Target, small ribosomal subunit protein bS6 from unclassified Nitrospirota: MPQLYESLFILRPSLADEDIPKMLDKVKATVERAGGTVEHLSNWGKRKLAYEIKQEKKGIYVQLNYRGNGAVVAELERLFRLDDAALKYLTVKVEDNKLPPAATEHAKEPEHGGVQ

Starting binder, a 121-residue nanobody (VHH): EVQLVESGGGLVQPGGSLRLSCAASGFLLSLSHIIGWVRRAPGKGEELVAYYIFFDQSTDYADSVKGRFTISADISKNTAYLQMNSLRVEDTAVYYCAKGNLENGLDFDHWGQGTLVTVSS

In silico complex, binder last:
């Protein structure tokens, strides 16, 4: 299996609603064009940090899980550095041999969309 | 199932050190998460000892432990840690690992079972 990565990035909060899907498609296409595979993308919408972190950041938070190699990461991060819509990003390697496929932590959708 | 499993507690003399581990099971730690260590001593309420924000790569500590405790995490090992140095009798407590995220912050949504730390001479 190719290496699993997670990138979390923040898009400008002023980005128009119709431009958000375009940016997300661009991100997915960049991963795929570089030879990677997108496994999951979660658009959290406009957020600010919780009050106890003592830091308020607003932006459109997007979490992306994908498989590939260092070249895929480099191309994706190049997109983030060059595109004015991306305010901040961070990428980490993730070890999937420690992830049982248990319950998800996101919204309380039905089980095929989440319950917990 | 989603779990946080603490380990590394035990009996130690004042001035000693312990390293607590918190292994996530049933989910992956991610950049969206915040990990905290909360302790509960007999006759006292809960105290948030330390927390780590993955996306900011930042930490904060309770005044009672600053300079003595260090929180860290290794996302590739799906584990967070609390290094406790220069332990004192008043550090005796059950230590819980807890998880939040960037949306709910320090209003933690998952908790471990706790690990007992006893500091006595």

The site covered the target's strands and nearby loops. In the starting binder, L31 in CDR1 lay against target E6, L8, L90 and V92, F55 in CDR2 covered target L8, I10 and K88 to L90, and E103 in CDR3 formed a salt bridge with target R47. Numbering is sequential along each chain, not by an antibody scheme, and all replacements were in the binder. All structures and binding effects were computed, not measured.

The first variant combined L to I at position 28 with Y to W at position 51, and predicted affinity rose. In CDR1, L28 had rested on target L99, whereas I28 only grazed target V94, L99 and P100. In CDR2, the larger W51 packed against target I53, which the tyrosine had scarcely reached. That hydrophobic contact may have helped, but the two replacements were not tested separately. This became the working design.

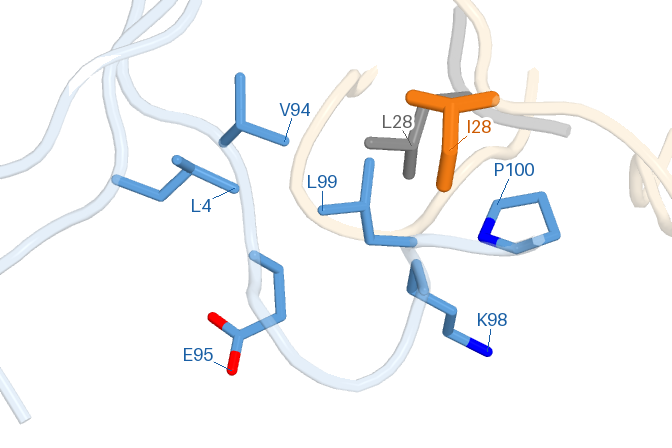
L to I at position 28, with the old side chain gray, the new one orange, and target residues including V94, L99 and P100 blue. Each close-up shows one of several predicted models, with close polar atoms joined by dashes; some don't hold up in repeat predictions, and the text doesn't count them.

With W to I at position 51 and D to W at position 56, computed binding went down. I51 made no steady target contact. W56 lay against target I10, L49, I53 and K88 but could not keep the aspartate's salt bridge to K88. The binder shifted, and its E103 lost the bridge to target R47, so the added packing may not have repaid the lost charge pairing.

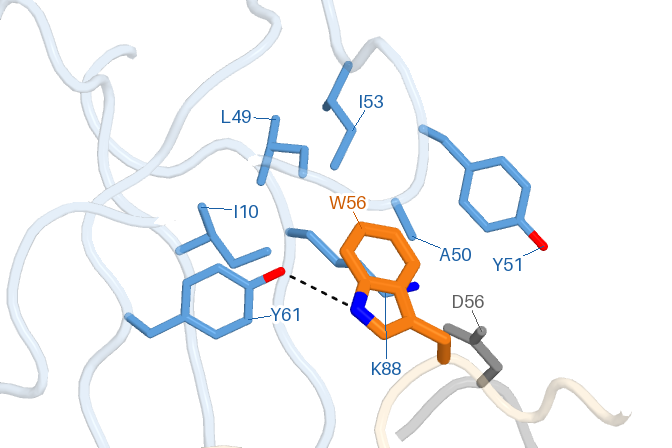
D to W at position 56, among target I10, L49, I53 and K88.

Predicted affinity fell sharply with L to V at position 31 and S to F at position 32. L31 had combined broad packing with a backbone hydrogen bond to target E6, and S32 had sat against target W44. The variant could not be placed reliably. Valine may have been too short, or phenylalanine too bulky, for this part of CDR1.

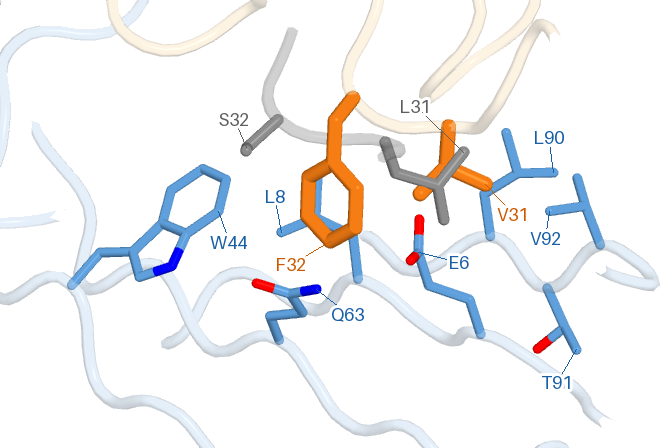
L to V at position 31 and S to F at position 32, near target E6, L8, W44 and L90.

D to I at position 56, N to F at position 104 and D to L at position 109 together greatly decreased predicted affinity. D56 had paired with target K88, while in CDR3, N104 had only brushed target A50 and D109 target E105. All three polar side chains became hydrophobic, and no dependable pose emerged to show which mattered.

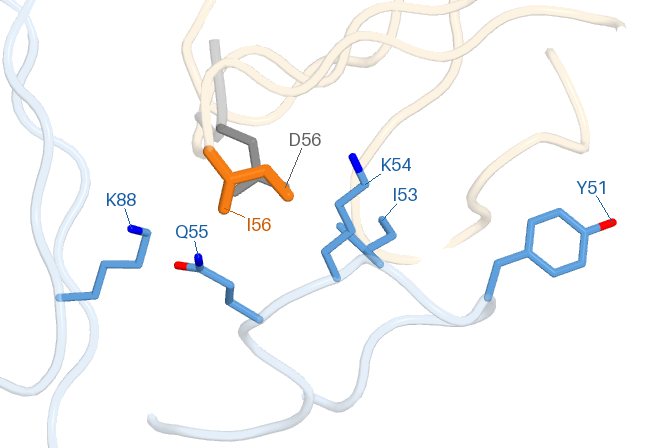
D to I at position 56, near target Y51, I53 and K88.

Computed binding went far down after S to H at position 30 and E to M at position 103. S30 had hydrogen bonded to target Q63, and E103 had paired with target R47 while leaning on L49. Methionine cannot form that salt bridge, and histidine needs more room than serine. Either could have contributed, but the new arrangement was uncertain.

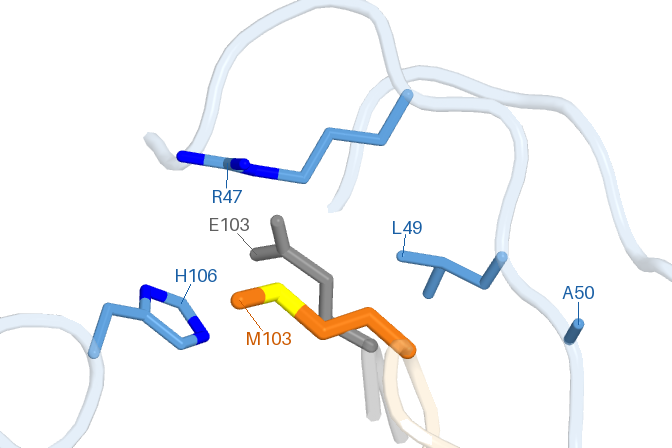
E to M at position 103, overlaid on the earlier pose beside target R47 and L49.

F to Y at position 108, made alone, caused a large fall in predicted affinity. This CDR3 residue had no steady contact with the target, yet adding a hydroxyl left the binder without a reliable pose. The contacts did not explain the result.

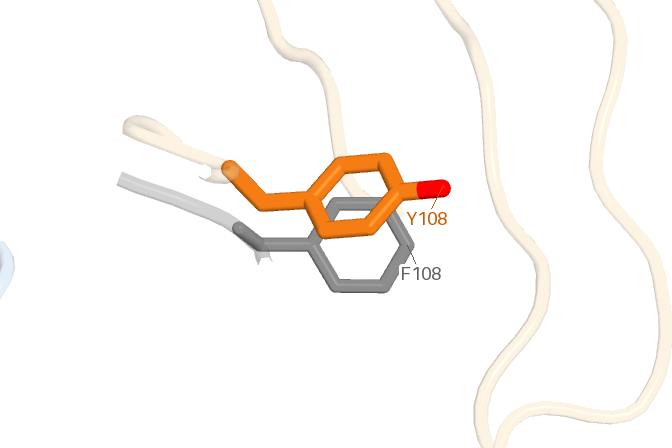
F to Y at position 108, with no target residue near enough to draw.

Predicted affinity stayed about level with W to Y at position 51 and D to F at position 56. Y51 only skimmed target I53 and K54, while F56 traded the salt bridge for packing against target L49, Q55 and K88. The pose moved, and binder L102 left target Y51. Gains and losses seemed to cancel, and the working design kept W51 and D56.

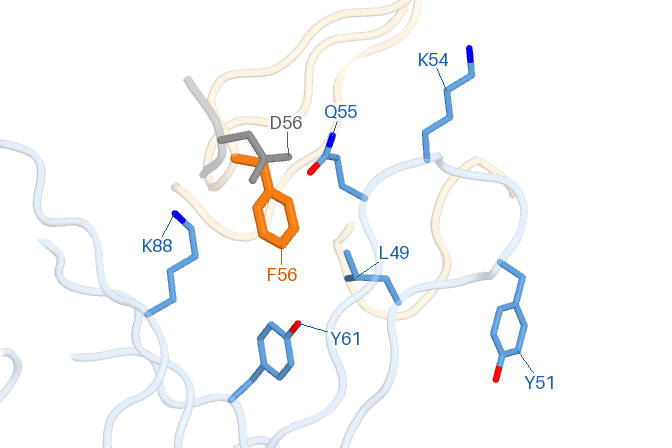
D to F at position 56, beside target L49, Q55 and K88.

The single replacement of F to L at position 27 sent computed binding steeply down. F27, in CDR1, had made only glancing contact with target P100, too little to explain why the variant had no clear placement. The ring may have supported the shape of its own loop.

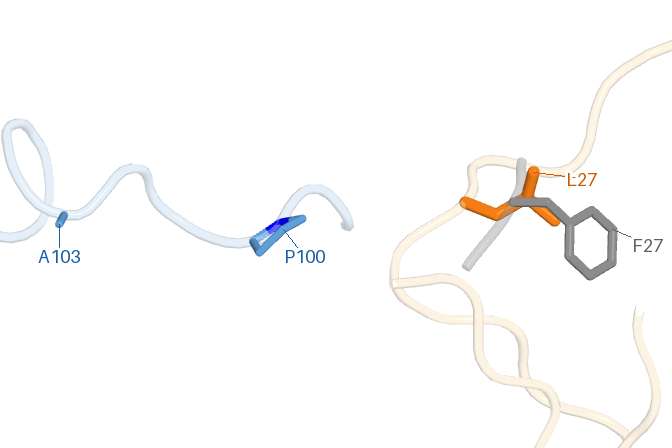
F to L at position 27, near target P100 and A103.

When L to Y at position 31 was paired with N to I at position 104, predicted affinity decreased greatly. L31 had fitted against target L8, L90 and V92, a nonpolar patch that might not accept a longer ring with a polar tip. N104 had hardly met target A50, but with the pose unresolved, its replacement could not be ruled out as a cause.

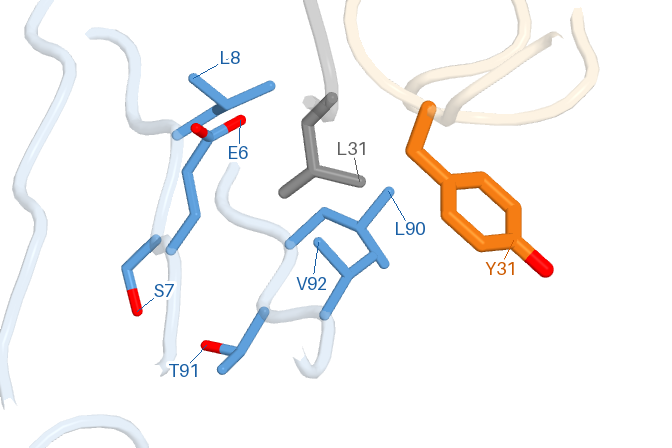
L to Y at position 31, among target E6, L8, L90 and V92.

A variant carried I to R at position 28, E to R at position 103 and L to G at position 106, and its predicted affinity fell. I28 had touched the target only lightly, whereas E103 had paired with target R47 and L106 had rested on target E52 and I53. Charge repulsion at R47 and lost leucine packing were both plausible costs, though no trustworthy pose confirmed them.

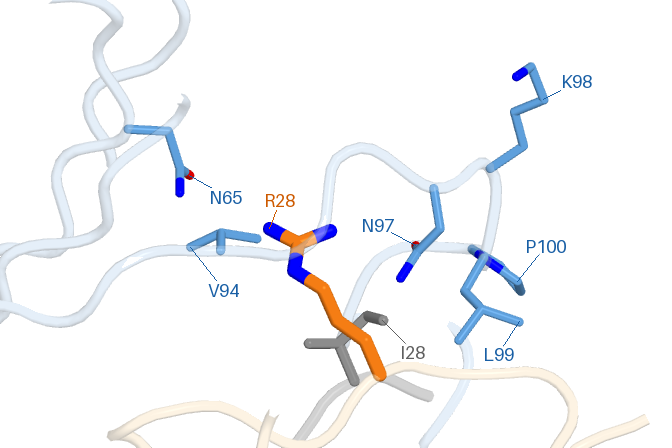
I to R at position 28, near target V94, K98, L99 and P100.

Computed binding went down a long way with W to Y at position 51, E to S at position 103 and F to N at position 108. These removed the tryptophan on target I53, the charge facing target R47, and a ring that had already proved sensitive to change. The binder's placement was uncertain, and their effects could not be separated.

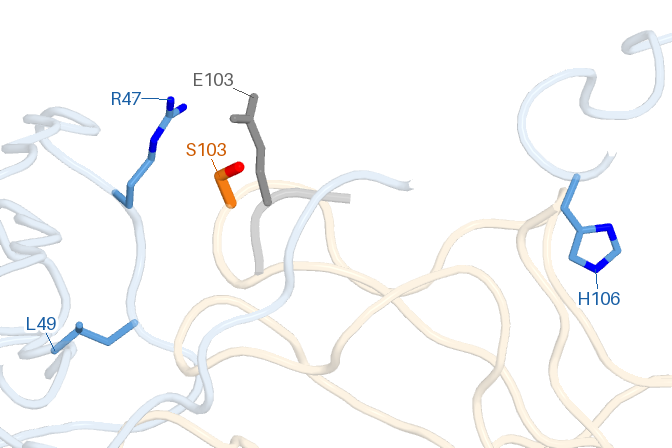
E to S at position 103, beside target R47 and L49.

K to F at position 99 with E to M at position 103 produced a large decrease in predicted affinity. Binder K99, in CDR3, had barely reached target E105 in the working design, so the salt bridge from binder E103 to target R47 was the more obvious loss. No reliable complex was modelled, however, and the new ring might also have disturbed the loop.

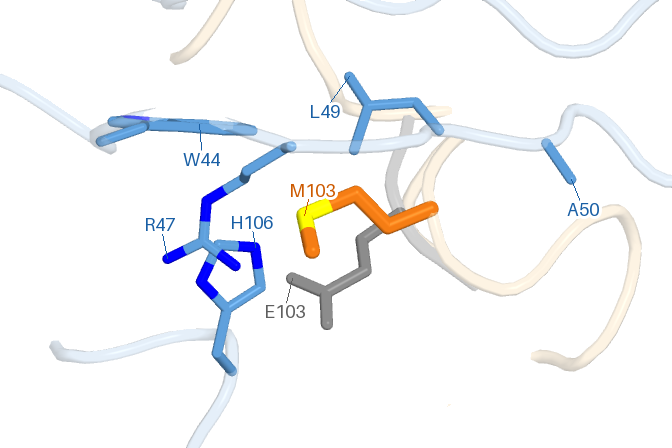
E to M at position 103, superimposed on the earlier pose near target W44, R47 and L49.

With L to G at position 106 on its own, predicted affinity fell. The leucine had packed CDR3 against target loop residues E52 and I53, and removing it was enough to leave the pose in doubt. Glycine offers no side chain and loosens the backbone, either of which could account for the loss.

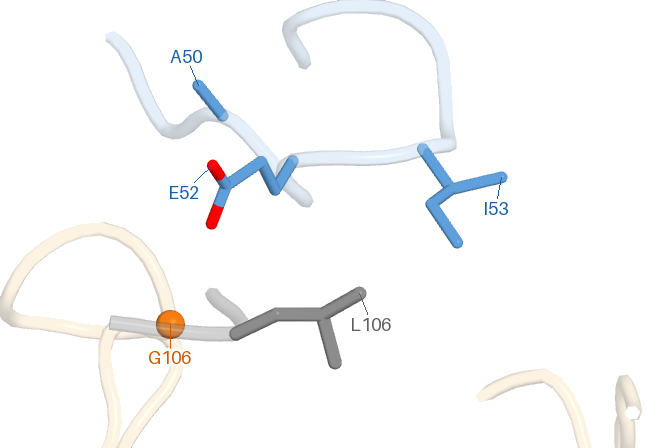
L to G at position 106, overlaid on the earlier pose beside target A50, E52 and I53.

Predicted affinity decreased steeply for L to F at position 29 together with Q to F at position 57. L29 had just grazed target E6, and Q57, in CDR2, had lain against target L90. The variant had no convincing pose, perhaps because one or both rings lacked room.

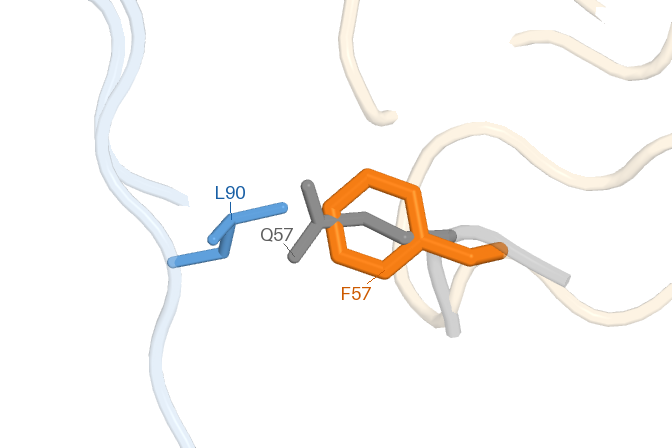
Q to F at position 57, next to target L90.

After Q to G at position 57 alone, computed binding went down sharply. The side chain that had met target L90 was gone, and the binder could no longer be placed with confidence. Glutamine probably contributed through that packing, or by keeping CDR2 less flexible than glycine would.

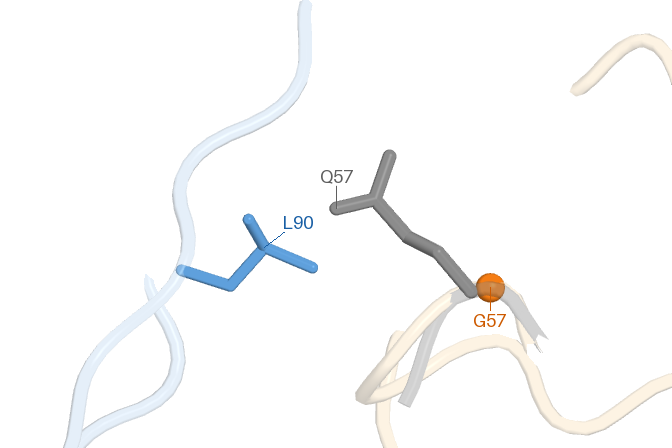
Q to G at position 57, superimposed on the earlier pose next to target L90.

S to V at position 32, E to D at position 103 and N to V at position 104 brought a large fall in predicted affinity. Aspartate kept the charge but may have been too short to reach target R47. The branched valines might also have fitted poorly where S32 had met target W44 and N104 had brushed target A50. The pose was too uncertain to tell.

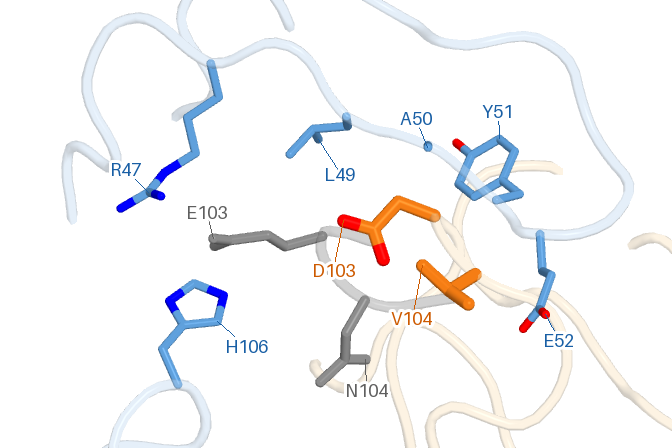
E to D at position 103 and N to V at position 104, overlaid on the earlier pose near target R47, L49 and A50.

With W to Y at position 51, D to Y at position 56 and S to T at position 58, predicted affinity increased. Y51 had no steady target contact. Y56 gave up the salt bridge but packed against target A50, Y51 and K88 and hydrogen bonded to target Y61. T58 packed against and hydrogen bonded to target Y51, where serine had made no lasting contact. As the pose shifted, binder F55 gained target Y61 and binder E103 gained target W44, while binder L31 left target S7 and binder L102 left target L49 and Y51.

This variant differed from the earlier one carrying Y51 and F56 only by a hydroxyl at position 56 and a methyl at position 58. One or both apparently suited the target's tyrosines, which offer both flat surfaces and hydrogen bonding partners. All three replacements entered the working design.

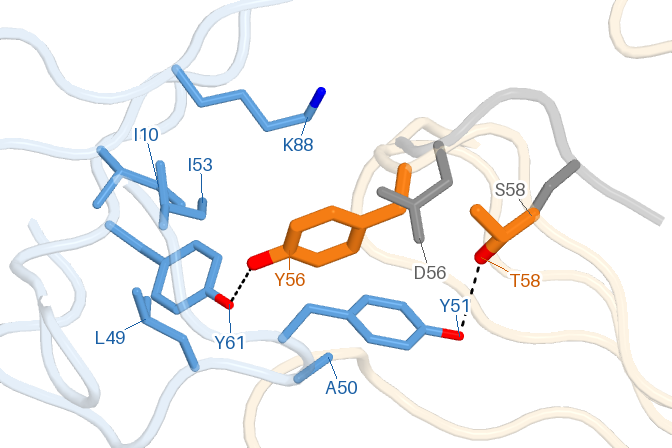
D to Y at position 56 and S to T at position 58, among target A50, Y51, Y61 and K88.

D to H at position 107 followed, and computed binding went up. Neither side chain at this CDR3 position contacted the target steadily, so the effect was probably indirect. In the shifted pose, binder Y56 gained packing against target Y61, and binder E103 added a backbone hydrogen bond to target R47. Binder I28 lost contact with target K98, as did binder L102 with target Y61. The replacement was kept.

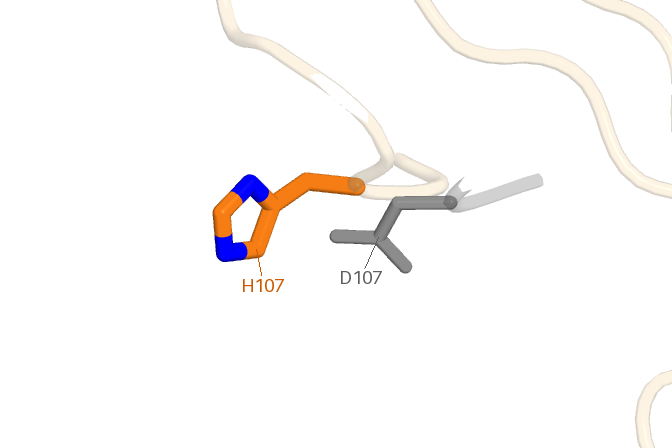
D to H at position 107, with no target residue close enough to show.

That variant was the best overall. It differed from the start by I28, Y56, T58 and H107, and its predicted affinity was far higher, although the modelled interface was only moderately confident.

Final sequence: EVQLVESGGGLVQPGGSLRLSCAASGFILSLSHIIGWVRRAPGKGEELVAYYIFFYQTTDYADSVKGRFTISADISKNTAYLQMNSLRVEDTAVYYCAKGNLENGLHFDHWGQGTLVTVSS

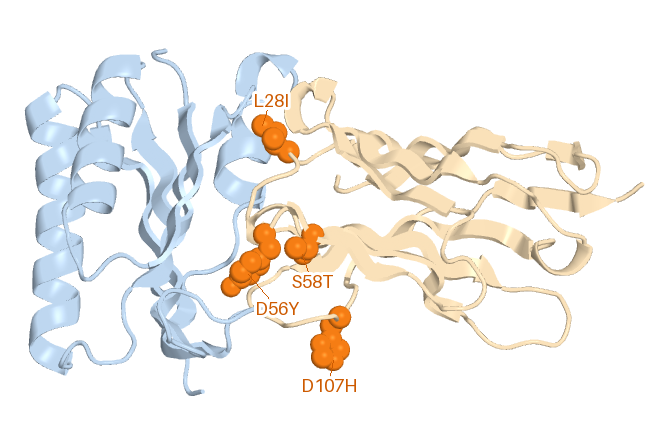
The whole final complex, with the target pale blue, the binder pale orange, and side chains that differ from the start as orange spheres.

The predictions favored a binder that covered the target's strands with hydrophobic side chains: leucine at position 31 over target L8, L90 and V92, and phenylalanine at position 55, which was never varied, over target L8, I10, Y61 and K88 to L90. Small serines at positions 30 and 32 met target E6 and W44, Q57 lay on target L90, and I28 reached target V94 and D96. Tyrosine at position 56, able to pack and hydrogen bond at target A50 and Y61, was favored in combination with binder Y51 and T58. In CDR3, the preferred set was L102 on target W44, glutamate at position 103 facing target R47, leucine at position 106 and histidine at position 107.

The predictions argued against glycine at binder positions 57 or 106, and against even mild changes to binder F27 or F108, despite their scant contact with the target. Every variant that replaced binder L31, S32 or E103 also had lower predicted affinity, although none of those positions was changed alone.